# Shaping a nanobody to the helical face of a Serratia repeat protein

The surface this nanobody covers is a row of helices and connecting loops, with exposed aromatic and other hydrophobic side chains in the middle and lysines and arginines along one edge. It belongs to a leucine rich repeat variant protein from Serratia, and the sequence here may be just one domain.

Target: MINSAKEFITLRESDNPDDYHRAIHEDIHADVWDDVIDNHPDMKVWIIANKNVPLRILKKLVNDQNKDVRFSIAMKRKLDFDLFDKLASDEDYSVRLCIARNKKVPTEILKKLSNDHEETIREVANQKLGN

Starting nanobody: QVQLQESGGGLVQAGGSLRLSCAASGRTRFIVVYGWFRQAPGKEREFVAAINLFIGETKYVDSVKGRFTISRDNSKNTVYLEMNSLKPEDTAVYYCGAQNFFDWETDEADEYYYWGQGTQVTVSS

Modelled complex:
Amino acid sequence: MINSAKEFITLRESDNPDDYHRAIHEDIHADVWDDVIDNHPDMKVWIIANKNVPLRILKKLVNDQNKDVRFSIAMKRKLDFDLFDKLASDEDYSVRLCIARNKKVPTEILKKLSNDHEETIREVANQKLGN
Amino acid sequence: QVQLQESGGGLVQAGGSLRLSCAASGRTRFIVVYGWFRQAPGKEREFVAAINLFIGETKYVDSVKGRFTISRDNSKNTVYLEMNSLKPEDTAVYYCGAQNFFDWETDEADEYYYWGQGTQVTVSS
Repeated sequence: MINSAKEFITLRESDNPDDYHRAIHEDIHADVWDDVIDNHPDMKVWIIANKNVPLRILKKLVNDQNKDVRFSIAMKRKLDFDLFDKLASDEDYSVRLCIARNKKVPTEILKKLSNDHEETIREVANQKLGN
Repeated sequence: QVQLQESGGGLVQAGGSLRLSCAASGRTRFIVVYGWFRQAPGKEREFVAAINLFIGETKYVDSVKGRFTISRDNSKNTVYLEMNSLKPEDTAVYYCGAQNFFDWETDEADEYYYWGQGTQVTVSS
């Protein structure tokens, strides 16, 4: 278990692959999530990558001003419908395209994306819908 | 968008070696996994090797362990497959794939959304 923001950052910035594996796979103490988000904004993408990231953390970050943070949320497969819906309406083309490609995207969200402004997104959504 | 291009295929005698390259261009910053797959005539595309760029972890199909090595050159956005002790059963078109999803199955082809055109490897007996 990762017990501090300092420990998480040390693991992520290490030259040792075992430390990267810990940063992705180990559980993170409940207070550490909020500490990283509040005090270490450059680590938001990396803490989202952890397999145990709580849904509440993804929801806290879904409106982040940094599109790279929002994109990294769209890279997760364990999104609920509300997160899919929010990210499918994201202003950034690459975030919406990532949602269209997400293996777990609900059919209703794909139908929304089949009417997207961008041709590439419409094509991906239609292929998945069988249109 | 990410574009992938394989190179380094060819004809080689059994016991020989080849190095395949996969050059990536476009939005490569968020690629999490590169994978190599191969498809022999009349067969399904099968997993060969993968490298997870976030943790440096590699995975290989059992039939290539000890003979093949996947590696990455970050400065060139290039992934390599070093193939040693090649056998006729390694004959196939080799494809490079990439994915940008954290919660993934690295040995499943349907988890990859970017693909190259493939490079032919032929191993003569």

Every structure and outcome below is computed, and none has been measured. Residues are numbered sequentially along each chain, without an antibody numbering scheme.

At the start, the binder's CDR1 loop lies over target D68 and F71, CDR2 meets target Y20 and W46, and CDR3 runs from target M75 to the basic edge. Each variant mutates the running best, initially this starting nanobody, and is compared with it.

## CDR2 and the charged contacts

The first variant changes F to R at position 54 and D to S at position 110, and it scores below the start. Binder F54 lay against target W46, while binder D110 formed a salt bridge with target K103. The variant cannot be placed reliably on the target, and either loss could be responsible.

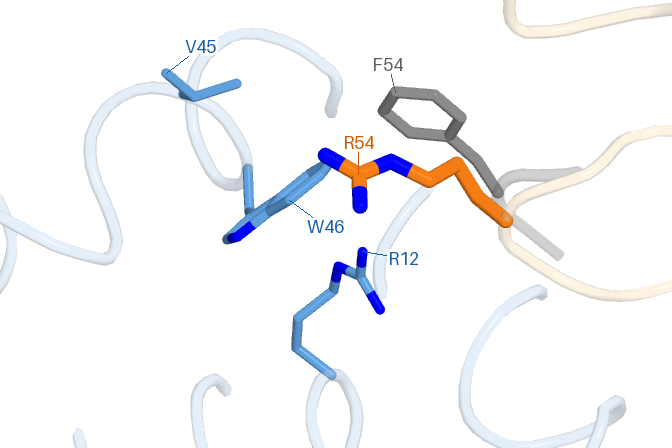
F to R at position 54 near target R12, V45 and W46, with the old side chain gray, the new one orange and target residues blue. Here and below, any dashes link polar atoms that lie close in one sampled model; some don't hold up in repeat predictions, and the text doesn't count them.

Next come R to D at position 27, F to R at position 54 and D to E at position 103. Predicted binding is improved. The pose shifts, and binder R54 now rests on target Y20 and hydrogen-bonds to the backbone of target R12 and E13, despite R12's positive charge. Backbone carbonyls are natural partners for arginine.

Binder position 103 trades a salt bridge with target K76 for a backbone hydrogen bond to target K51. Position 27 gives up target F71, S94 and a salt bridge with D68, which now faces a like charge. The new pose seems to outweigh these costs, though no single mutation can take the credit. All three enter the running best.

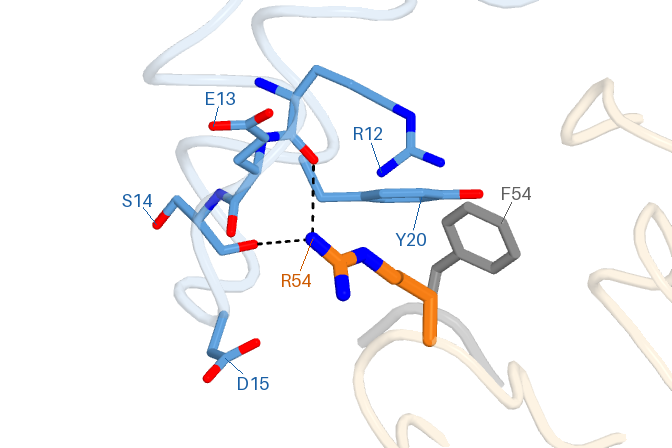
F to R at position 54, with target R12, E13, S14 and Y20.

## CDR1 around target V45, W46 and D68

Changing R to G at position 29 is expected to hurt badly. Binder R29 made a salt bridge with target D68, albeit close to target K67, and the glycine variant has no dependable pose. Glycine's flexibility may loosen CDR1.

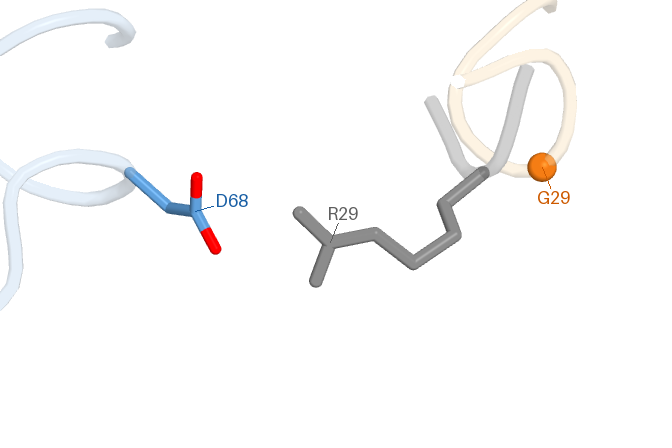
R to G at position 29, beside target D68.

A variant with F to N at position 30, W to L at position 104 and D to N at position 110 ranks far lower. Binder F30 covered target V45, W46 and D68, binder W104 leaned on target R77, and binder D110 paired with target K103. With two aromatics and a charge gone, the placement is uncertain and the blame cannot be divided.

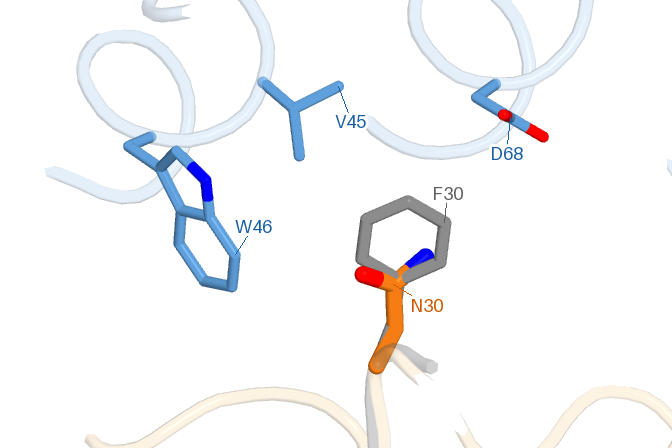
F to N at position 30, with target V45, W46 and D68.

On its own, F to I at position 30 sharply reduces predicted binding. No convincing pose remains once the ring leaves target V45, W46 and D68. Isoleucine is hydrophobic too, so this patch probably prefers phenylalanine's flat shape and reach.

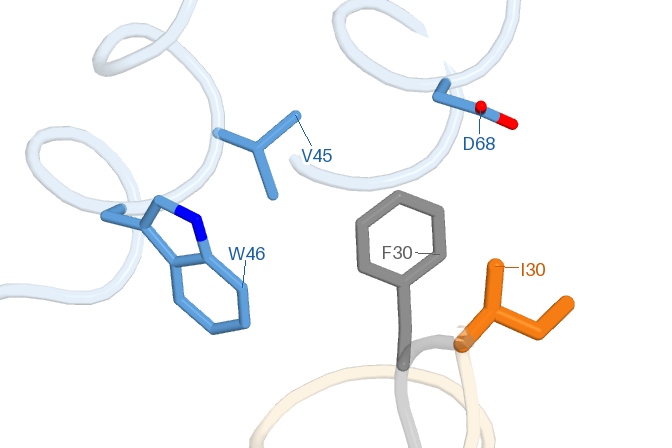
F to I at position 30, with target V45, W46 and D68.

Combining F to A at position 30, N to S at position 52 and I to M at position 55 scores below the running best. Binder A30 and S52 make no lasting contact, although N52 had only grazed target Y20. Binder M55 keeps target Y20 and H21 but loses P17.

Elsewhere, binder R29 and E57 let go of target D68 and H21, while binder Y112 gains a backbone hydrogen bond to target R101. The missing ring is a plausible cause, but the contacts do not explain why the drop is milder than with isoleucine.

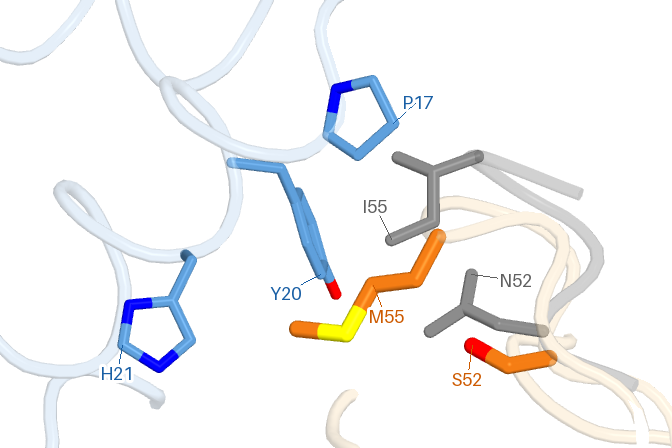
I to M at position 55 and N to S at position 52, near target P17, Y20 and H21.

## CDR3 along the basic edge

Y to V at position 113 is predicted to diminish binding. The tyrosine lay across target M75 and R101 and hydrogen-bonded to the backbone of target C98. Valine has neither the ring nor the hydroxyl, which may be why no clear pose emerges.

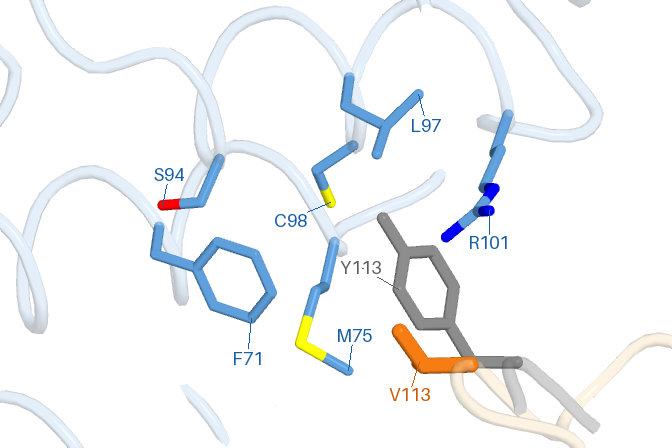
Y to V at position 113, with target F71, M75, C98 and R101.

With D to M at position 110 and Y to K at position 113, the design ranks much lower. It cannot be positioned with confidence. Methionine cannot form the salt bridge to target K103, and lysine would put a positive charge where the tyrosine met target R101, so both plausibly suit this edge poorly.

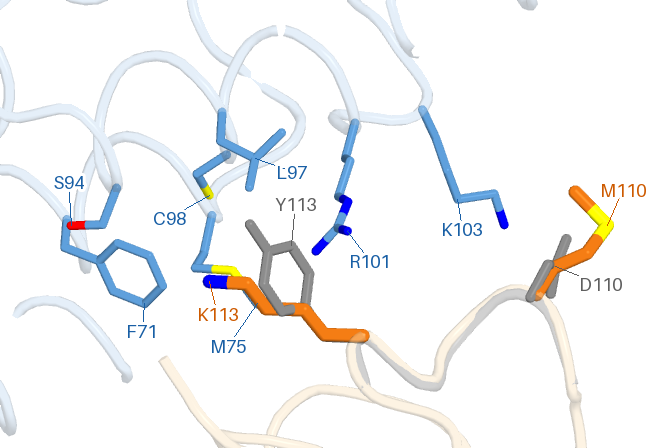
Y to K at position 113 and D to M at position 110, near target M75, R101 and K103.

E to L at position 111 is expected to hurt. The glutamate formed salt bridges with target R77 and K103, whereas leucine only brushes target M75 and R77. Binder E105 and E108 pick up salt bridges to target K51 and R77, and binder W104 reaches target K76. In CDR1, however, binder R29 loses target D68, and binder F30 loses target V45 and D68. The acid at 111 may help seat the whole nanobody.

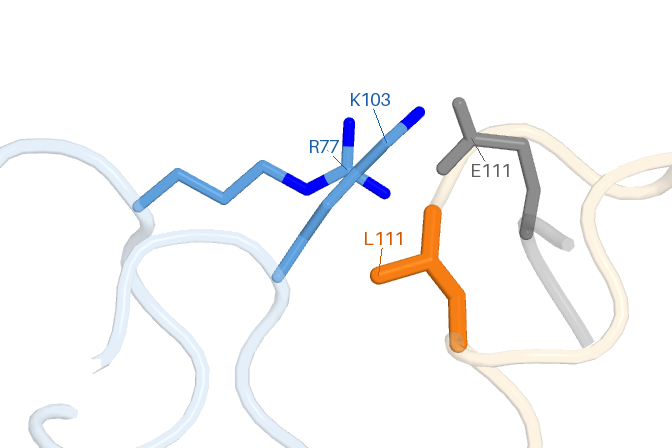
E to L at position 111, with target R77 and K103.

## The margins of CDR1 and CDR2

R to T at position 29 together with I to T at position 55 is predicted to boost binding. Binder T29 makes no steady contact, shedding both the salt bridge to target D68 and the like-charge encounter with target K67. Binder T55 still sits on target P17 and Y20 but leaves H21, and binder V32 gains contact with target W46. Less repulsion or the new packing might account for the gain. Both threonines are carried forward.

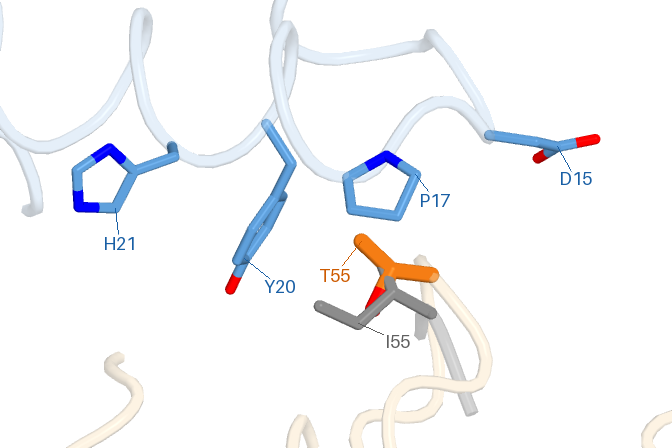
I to T at position 55, with target P17, Y20 and H21.

After T to L at position 29, predicted binding is greatly reduced. The pose becomes unreliable, yet the threonine had no stable contact to lose. Since glycine also fares badly here while arginine and threonine are accepted, a polar side chain may help the loop keep its shape.

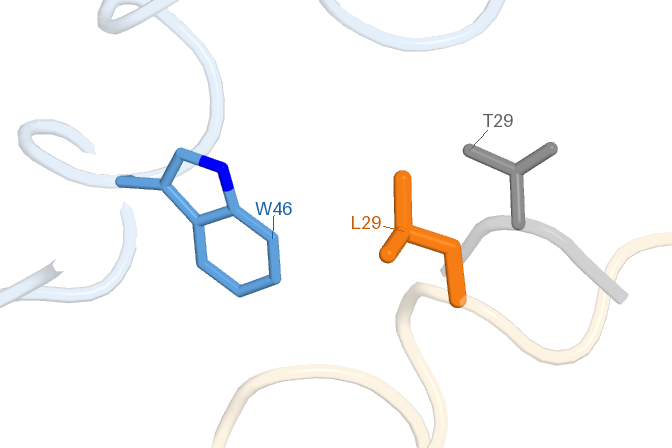
T to L at position 29, near target W46.

V to A at position 33 scores above the running best and is kept. Neither side chain holds a contact with the target, so the effect is probably indirect, with the smaller residue letting nearby loops settle. Binder R54 adds a hydrogen bond to the backbone of target S14, and binder E103 now lies against target I24 and hydrogen-bonds to H25. Binder F101 loses touch with target D68.

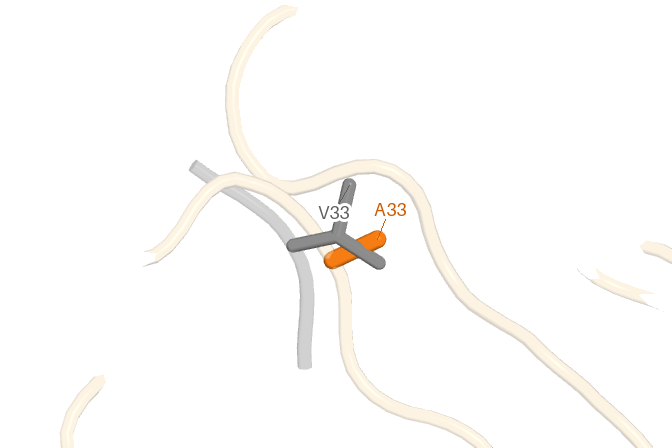
V to A at position 33, with no target residue close enough to draw.

## The central aromatics and their polar flanks

Pairing T to L at position 29 with F to N at position 102 scores far below the running best. Binder F102 nestled among target I48, A49, S72, M75 and K76, but the small, polar asparagine only skims A49. Binder L29 makes no steady contact, and binder D27, R54 and E103 draw away from target D68, S14 and H25, respectively. The lost packing looks costly, although leucine at 29 has already caused a large drop by itself.

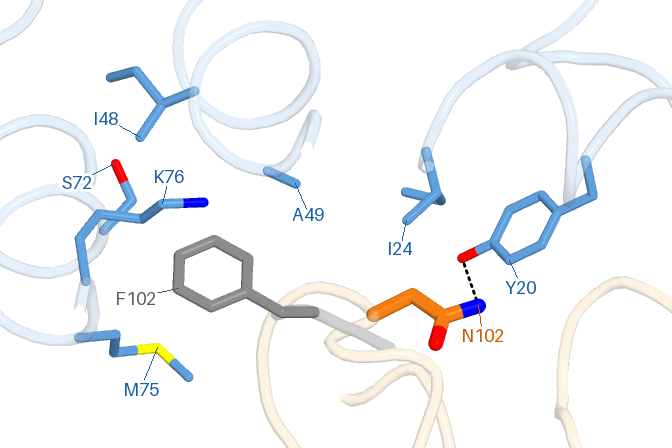
F to N at position 102, with target I48, A49, S72, M75 and K76.

F to I at position 30 plus R to K at position 54 is predicted to diminish binding severely. No trustworthy pose results. Lysine keeps the charge but lacks the broad guanidinium group suited to the backbone of target R12, E13 and S14. Its own cost is unclear, because isoleucine at 30 was very damaging alone.

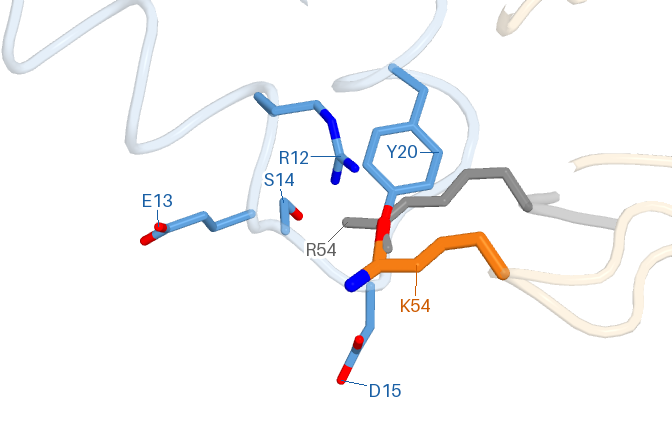
R to K at position 54, with target R12, E13, S14 and Y20.

Changing D to F at position 27, F to R at position 101 and F to A at position 102 is expected to hurt a great deal. Binder F101 covered target V45, F71, S72 and M75, next to binder F102, and the variant has no well-defined placement. Stripping both rings from this largely hydrophobic center probably overwhelms any benefit of removing the acid beside target D68.

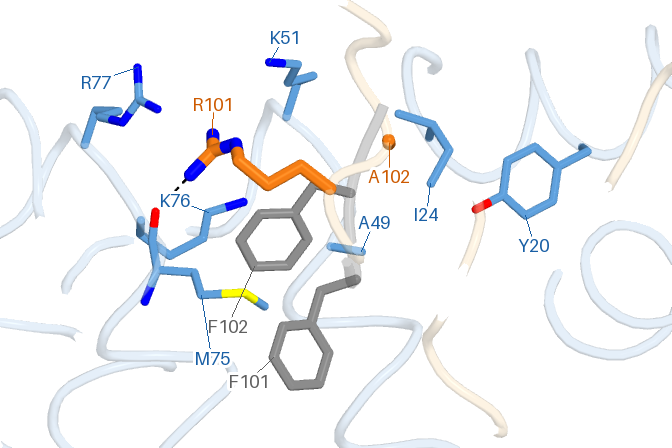
F to R at position 101 and F to A at position 102, near target A49, M75 and K76.

The variant with W to E at position 104 and D to S at position 110 ranks lower. The tryptophan spread over target M75 and R77, while glutamate only just reaches target K51. Binder S110 holds target K103 through hydrogen bonds in place of a salt bridge. Binder R54 also loses the backbone of target E13 and S14, and binder E103 leaves target I24. Reduced packing and the lost charge pair could both contribute.

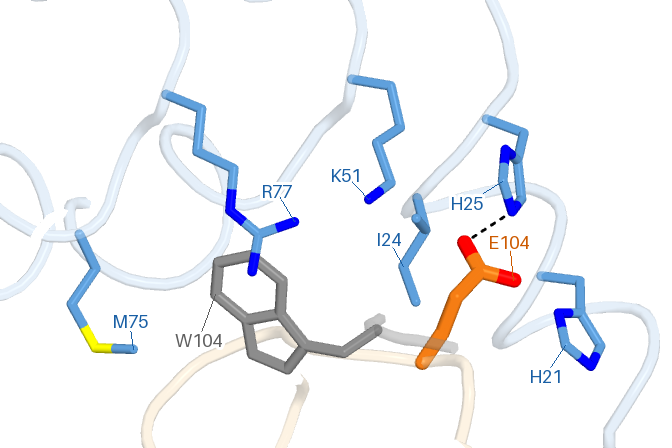
W to E at position 104, with target K51, M75 and R77.

## The whole interface

The overall best is the variant that introduced V to A at position 33. It also carries R to D at position 27, R to T at position 29, F to R at position 54, I to T at position 55 and D to E at position 103. It ranks far higher than the start, and its interface is predicted with confidence.

Final nanobody: QVQLQESGGGLVQAGGSLRLSCAASGDTTFIVAYGWFRQAPGKEREFVAAINLRTGETKYVDSVKGRFTISRDNSKNTVYLEMNSLKPEDTAVYYCGAQNFFEWETDEADEYYYWGQGTQVTVSS

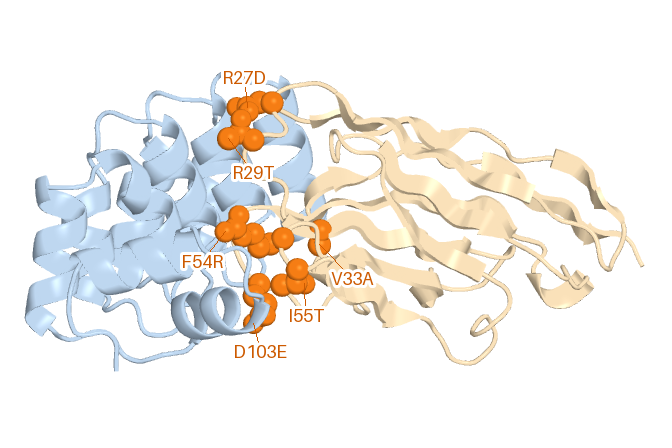
The final complex, with the target pale blue, the binder pale orange and side chains that differ from the start as orange spheres.

The predictions favor a binder with an aromatic center: F30 on target V45 and W46, F101 and F102 around target S72 and M75, W104 by target R77, and Y113 against target R101. Single mutations support the rings at 30 and 113, while the case for the others rests on combined changes.

Along the basic edge, they favor acids, with binder E111 facing target R77 and K103 and, less certainly, binder D110 facing K103. In CDR2, the best design sets R54 against the backbone of target R12 to S14, an arrangement that appeared only alongside other mutations and a shifted pose. Positions without steady contacts count too, with a small alanine preferred at 33 and a polar threonine fitting at 29.

The changes to avoid, by these predictions, are glycine or leucine at 29, aliphatic or polar replacements for the central rings, and removal of the acids that meet the target's basic edge.